Side-chain changes in a nanobody designed against dihydropteroate synthase

The target was dihydropteroate synthase from Nonomuraea, possibly a single domain of it: MSPALVTPGAPWEPDWVQAHTPSEAARLSAEGRTALVRLPGQLDAALAAASVFRWHGATIFVTEHTDQVGLAVEMTDCLAGRRPPALTRRGLA

The starting nanobody, numbered sequentially rather than by an antibody scheme, was: DVQLQESGGGLVQAGGSLRLSCAASGSISSLYSIGWWRQAPGKEREFVARIRRDGSTLLADSVKGRFTISIDSAENTLALQMNRLKPEDTAVYYCFALGRLRYWGQGTQVTVSS

This is the structural model for those sequences.
Amino acid sequence: MSPALVTPGAPWEPDWVQAHTPSEAARLSAEGRTALVRLPGQLDAALAAASVFRWHGATIFVTEHTDQVGLAVEMTDCLAGRRPPALTRRGLA
Amino acid sequence: DVQLQESGGGLVQAGGSLRLSCAASGSISSLYSIGWWRQAPGKEREFVARIRRDGSTLLADSVKGRFTISIDSAENTLALQMNRLKPEDTAVYYCFALGRLRYWGQGTQVTVSS
Repeated sequence: MSPALVTPGAPWEPDWVQAHTPSEAARLSAEGRTALVRLPGQLDAALAAASVFRWHGATIFVTEHTDQVGLAVEMTDCLAGRRPPALTRRGLA
Repeated sequence: DVQLQESGGGLVQAGGSLRLSCAASGSISSLYSIGWWRQAPGKEREFVARIRRDGSTLLADSVKGRFTISIDSAENTLALQMNRLKPEDTAVYYCFALGRLRYWGQGTQVTVSS
């Protein structure tokens, strides 16, 4: 599912569900639900969280850093663009 | 970049119908969603309907059964068919597109008289 970025304070579509952890994002994604994550305000932390949450299936990213986070999400999708094998996930852990 | 232009708003009597159109310039195939929000005077914007890239639709409970959302990908246009209109549907209707950024149209006024 294509990711989307919104700024803080922007309205949410009704079926967006906030995930507070990467595990919750993975669970929501496995259920076919749209996981949303509120990213930290500082850029470094936002980029790290965006990558981890996107890897785990988060779709909606709340951030002021739309350009930089957008790139991080695209990079994560590039790395995961192949069907993810179990060995690839272990390599990331 | 996506630019959005709404059309089709106007004045209609309760029980009537209107069809809103939204012409998009630029690619919409990579977007997360495209759809409609509305804003009545003195209120915050309210979700109306959206289509996701996979073709799935979502409509607000207040408009289910009365409104239909569709997209013509060949013409790069989005439509909202509004039937059995009520005075409560009076609002400025905004086309939106959401992806790496959120894009809004300028809005079109819909007024439903009783």

All structures and binding outcomes described here were computed, not measured.

The first mutant, R53I+G99H, was predicted to bind about as well as the starting design, which remained the template. In CDR2, Ile53 could not keep the hydrogen bond that Arg53 had made to the target's Ser2. In CDR3, His99 made no steady contact, and the backbone hydrogen bond to the target's Leu5 passed from Gly99 to neighbouring Arg100.

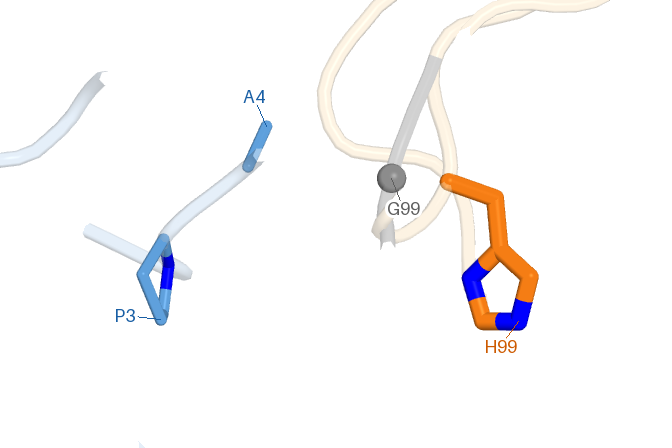
G99H near the target's Pro3 and Ala4, with the old side chain in gray, the new one in orange and target residues in blue. Only one of the repeated predictions is pictured each time, with dashes for its possible hydrogen bonds; the discussion ignores those that don't recur across predictions.

With L101H+R102W, both in CDR3, computed binding stayed level, and the template was kept. Leu101 had only grazed the target's Thr66, whereas His101 hydrogen-bonded to Asp67. Trp102 lay against the target's Thr7, giving up Arg102's packing and backbone hydrogen bond at Pro11. Gains and losses may have cancelled.

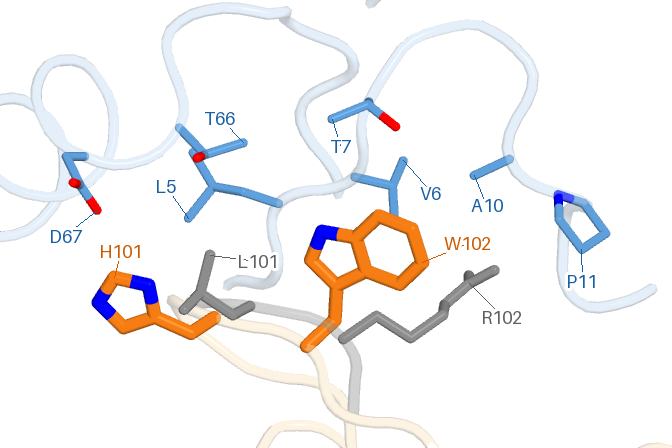
L101H+R102W with target residues including Thr7, Pro11, Thr66 and Asp67.

L58V was expected to reduce affinity sharply and was discarded. Leu58, in CDR2, had rested on the target's Pro14 and Asp15, but the shorter valine hardly reached Pro14. Lost nonpolar contact was a plausible cause, although the binder's Tyr32 also came away from the target's Trp16 and Thr59.

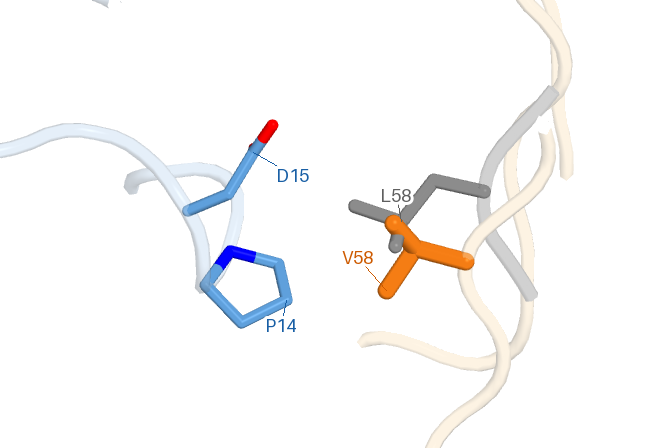
L58V beside the target's Pro14 and Asp15.

For R50H, computed binding fell steeply, and the change was dropped. Arg50, in CDR2, had formed salt bridges with Glu13 and Asp15 in an acidic loop of the target. Histidine is shorter and mostly uncharged, so it probably could not serve these carboxylates, though the mutant gave no reliable pose to inspect.

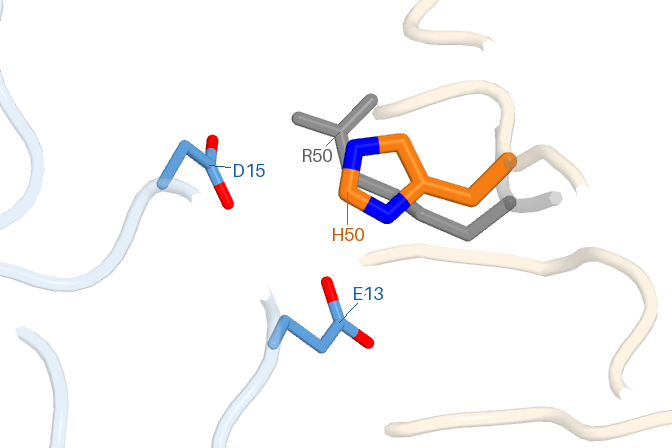
R50H with the target's Glu13 and Asp15.

The mutant Y32I+R50N was predicted to bind more weakly and was set aside. In CDR1, Tyr32 had covered the target's Met1, Ala4, Trp16, Thr59 and Ile60, whereas Ile32 touched only Met1 and Ser2. Asn50 hydrogen-bonded to the target's Glu13, but a neutral amide cannot form salt bridges. Either change could have contributed.

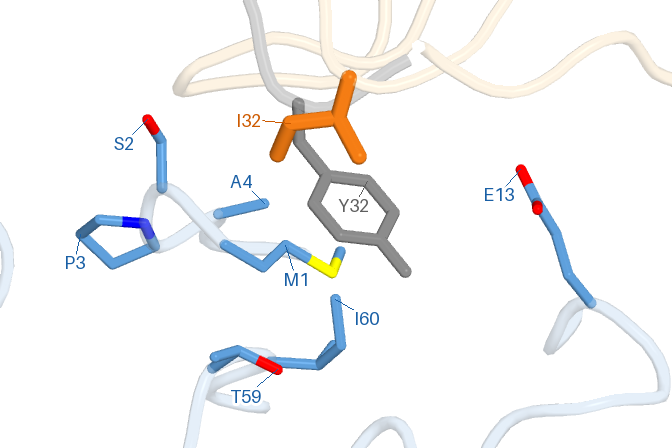
Y32I with target residues including Met1, Ser2, Ala4, Thr59 and Ile60.

G99Y left the modelled interface no better or worse and was not adopted. Like histidine before it, the tyrosine found no lasting partner, and the binder's Arg100 took over the backbone bond to the target's Leu5. The position evidently tolerated a ring without profiting from it.

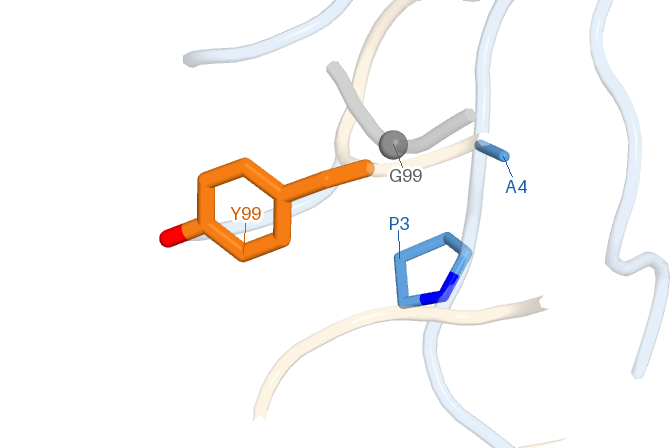
G99Y near the target's Pro3 and Ala4.

The predicted effect of R52E was strongly negative, so the template stood. Arg52, in CDR2, had hydrogen-bonded to the target's Thr34. The mutant could not be placed with confidence, but a new negative charge near the target's Glu13 and Asp15 would probably have been repelled.

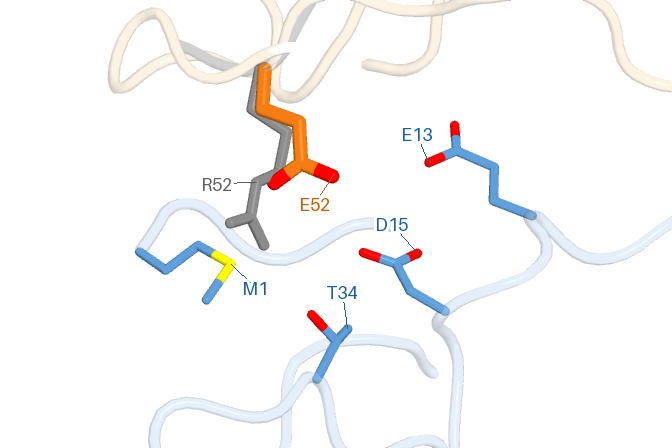
R52E, laid onto the template's pose, with the target's Met1, Glu13, Asp15 and Thr34.

L58T+F96Y made little difference to computed binding and was not retained. Thr58 lost the leucine's hold on the target's Pro14 and Asp15. In CDR3, Phe96 had only brushed the target's Glu13, while Tyr96 packed against it and added a hydrogen bond. Given the cost of valine at 58, the tyrosine may have compensated, but neither change was tested alone.

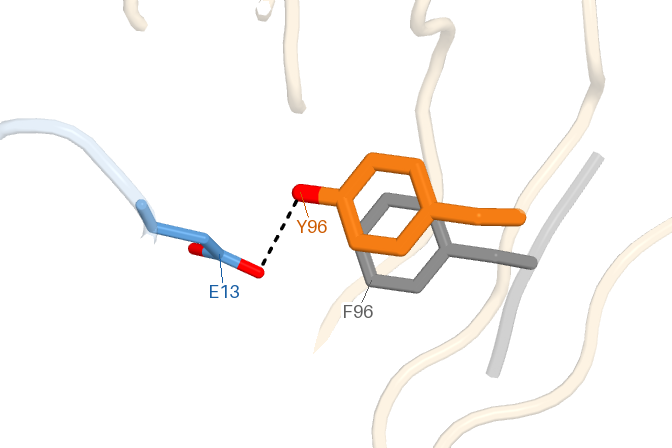
F96Y beside the target's Glu13.

With R50L, the modelled interface deteriorated badly, and the arginine stayed. Leu50 still lay against the target's Glu13, but the salt bridges to Glu13 and Asp15 were gone. This suggested that the position needed charge as well as bulk.

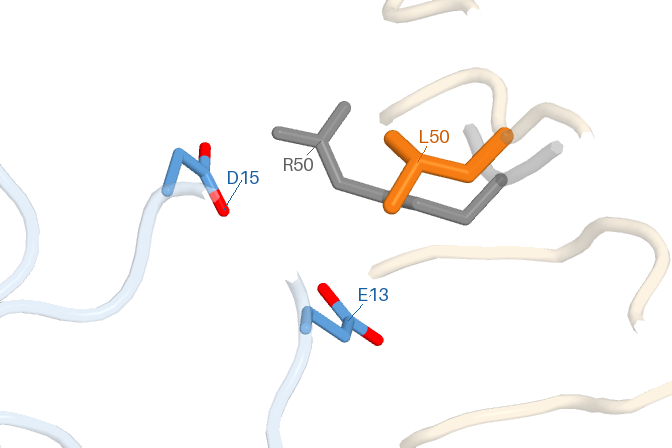
R50L with the target's Glu13 and Asp15.

R100H was expected to reduce affinity and was rejected. Arg100 had reached from CDR3 to a target helix, bonding to the backbone of Asp67 and forming a salt bridge with Glu74. His100 kept contact with the target's Gly70 and engaged Leu5, but lost those polar links to the helix. A long, charged side chain seemed better suited.

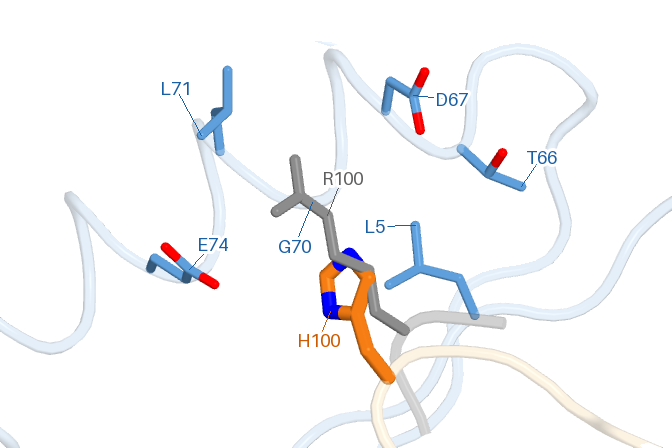
R100H with target residues including Leu5, Asp67, Gly70 and Glu74.

Computed binding went far down for R50G+L101Y, which was abandoned. No dependable pose emerged, so the role of Tyr101 was unknown. Glycine removed the side chain that had paired with the target's Glu13 and Asp15, and the earlier results at position 50 made that the likelier cause.

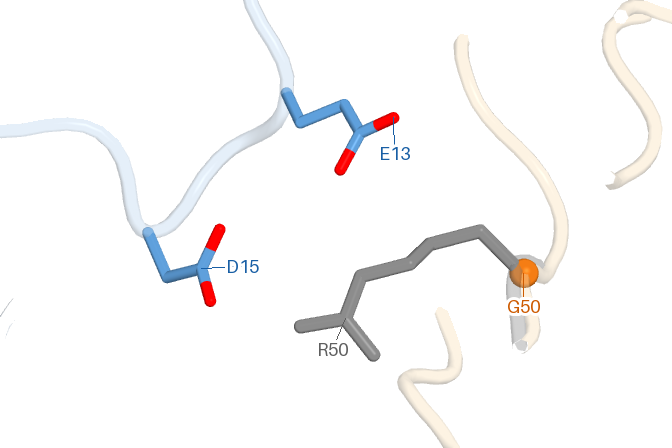
R50G, laid onto the template's pose, with the target's Glu13 and Asp15.

The predicted effect of Y32A+F96W was neutral, and the template was unchanged. Of the tyrosine's broad patch on the target, Ala32 retained only Met1, while the larger Trp96 settled against Glu13. Either the tyrosine mattered less than its contacts implied, or the tryptophan and small shifts elsewhere made up for it.

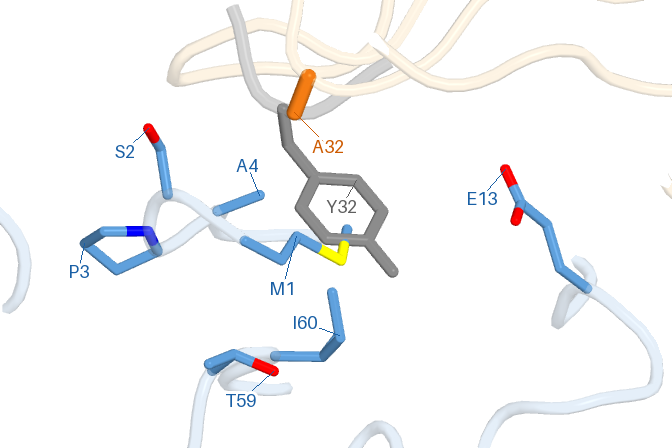
Y32A with target residues including Met1, Ala4, Thr59 and Ile60.

R52I+L98G was predicted to bind more weakly and went no further. Ile52 lost the hydrogen bond to the target's Thr34 and scarcely met Met1. In CDR3, Leu98 had packed against the target's Ala4, Val6 and Trp16, and glycine left that nonpolar patch uncovered. The two losses could not be separated.

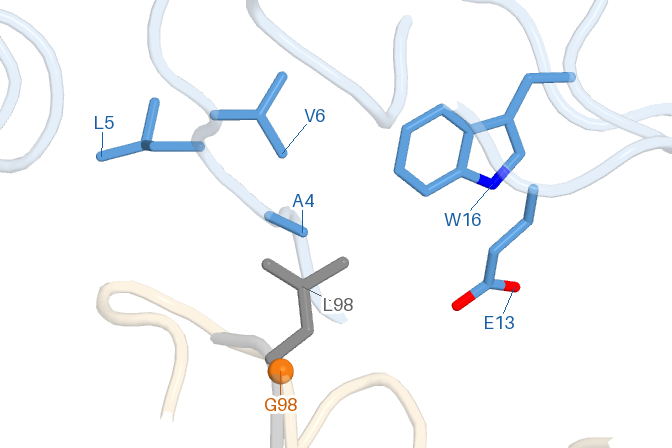
L98G with target residues including Ala4, Val6 and Trp16.

G99L was expected to enhance affinity, and this mutant became the template. Leu99 made only glancing contact with the target's Pro3 and Ala4. The binder's Arg100 took over the backbone bond to Leu5, and Leu101 packed against the target's Thr66. Both shifts had also accompanied histidine and tyrosine at 99 without benefit, so the contacts did not explain the gain.

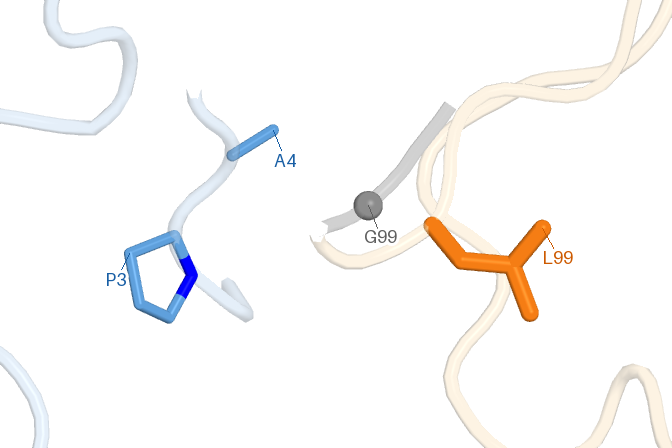
G99L near the target's Pro3 and Ala4.

On this template, Y32N raised computed binding and was carried forward. Tyr32 had spread over the target's Met1, Trp16, Thr59 and Ile60, with hydrogen bonds to Trp16 and Thr34. Asn32 instead lay against Met1 and Ser2 and bonded to the Ser2 backbone, while the binder's Phe96 closed on Glu13. A small amide may have fitted the start of the target chain well.

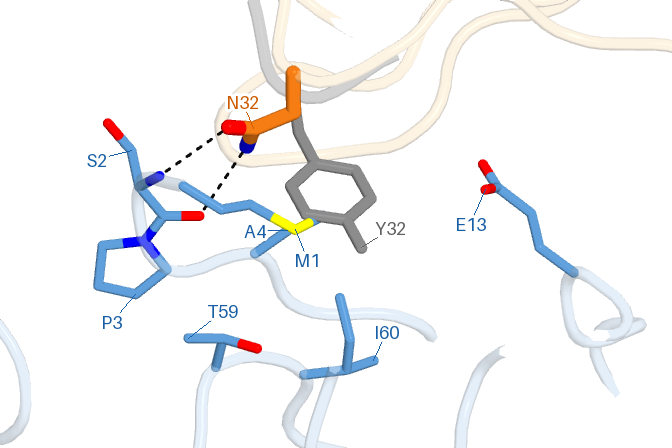
Y32N with target residues including Met1, Ser2, Thr59 and Ile60.

N32F was predicted to bind about as tightly as the template, so asparagine stayed. Phe32 gave up the hydrogen bond to the target's Ser2 and packed against Met1 and Ile60. Nonpolar contact apparently could stand in for that bond, which argued against a strict need for a polar residue here.

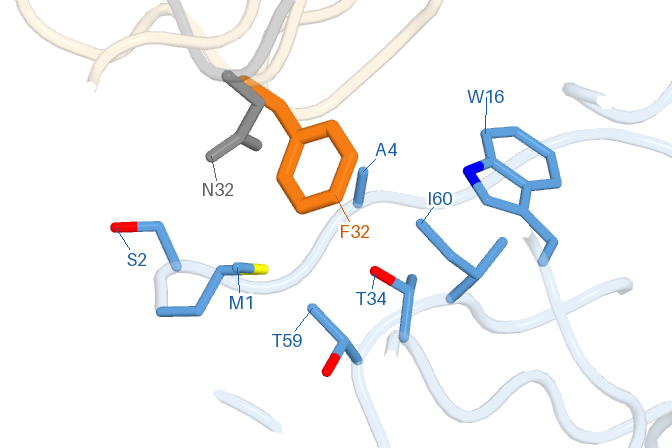
N32F with target residues including Met1, Ser2 and Ile60.

The modelled interface improved with R53H+R102L, and both changes entered the template. Arg53 had by now been only marginally in touch with the target's Ser2, whereas His53 packed against Met1. Leu102 exchanged the arginine's contacts at the target's Pro11 for packing on Val6, and the binder's Arg52 lost its bond to Thr34. Both new side chains met nonpolar partners, so either might have helped.

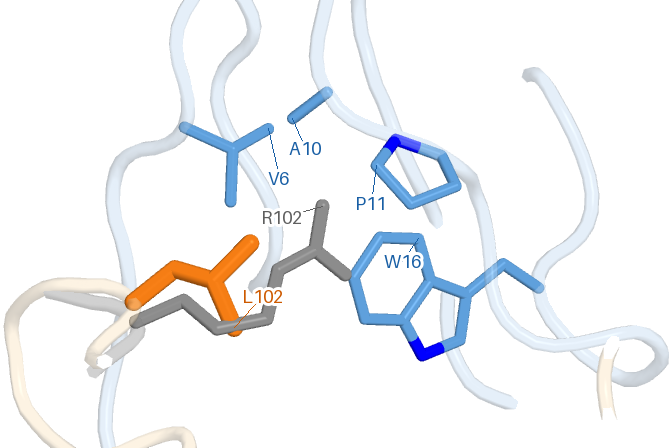
R102L with the target's Val6, Ala10, Pro11 and Trp16.

R100K left computed binding essentially unchanged, and arginine was retained. Lys100 lost a hydrogen bond to the backbone of the target's Thr66 but kept the backbone bond to Leu5 and the salt bridge with Glu74. Together with the histidine result, this pointed to a long, positive side chain as the useful feature.

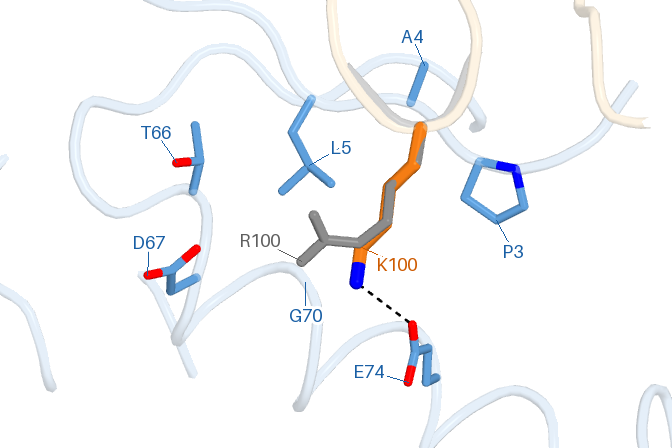
R100K with target residues including Leu5, Thr66, Gly70 and Glu74.

H53G had no appreciable predicted effect and was not taken up. Gly53 lost the contact with the target's Met1, while the binder's Arg52 regained its hydrogen bond to Thr34. The histidine therefore looked dispensable, hinting that Leu102 had supplied the earlier gain, although the restored bond could have masked a loss.

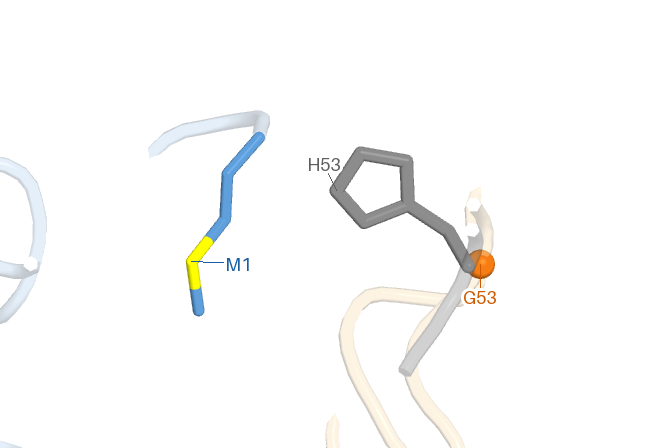
H53G near the target's Met1.

The best design carried Y32N+R53H+G99L+R102L and was predicted to bind far more tightly than the starting nanobody, with a confidently modelled interface.

Its sequence was: DVQLQESGGGLVQAGGSLRLSCAASGSISSLNSIGWWRQAPGKEREFVARIRHDGSTLLADSVKGRFTISIDSAENTLALQMNRLKPEDTAVYYCFALLRLLYWGQGTQVTVSS

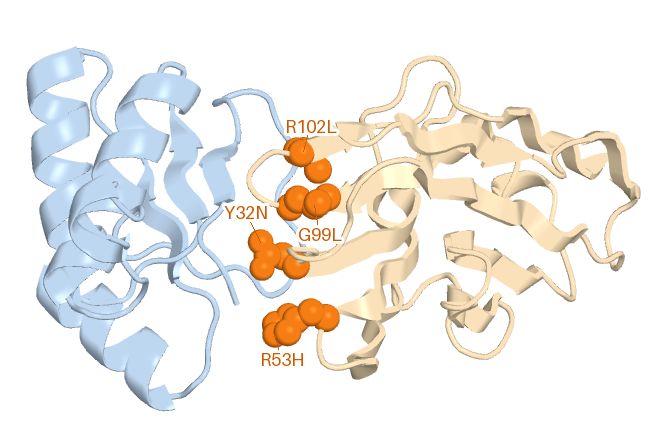
The final complex, with the target in pale blue, the binder in pale orange and the side chains that differ from the start as orange spheres.

Above all, the predictions favored positive charge facing the target's acidic residues. Arg50 paired with Glu13 and Asp15, Arg52 also paired with Asp15 in the final model, and either arginine or lysine at binder position 100 reached Glu74. Every mutant that replaced Arg50 was predicted to bind more weakly, as were those with glutamate at 52 or histidine at 100.

Around these charges, the models favored nonpolar packing. Leu58 and framework Phe47 covered the target's Pro14, framework Trp37 met Pro11 and Trp12, Leu98 lay on Ala4 and Trp16, and Leu102 on Val6. Leucine was the best residue tried at 99, for unclear reasons. Binder position 32 accepted asparagine or phenylalanine beside the target's Met1, and position 53 appeared permissive. The predictions argued for keeping the basic residues, avoiding negative charge near the acidic loop, and being wary of shortening Leu58 or Leu98, although the evidence for Leu98 came only from a paired change.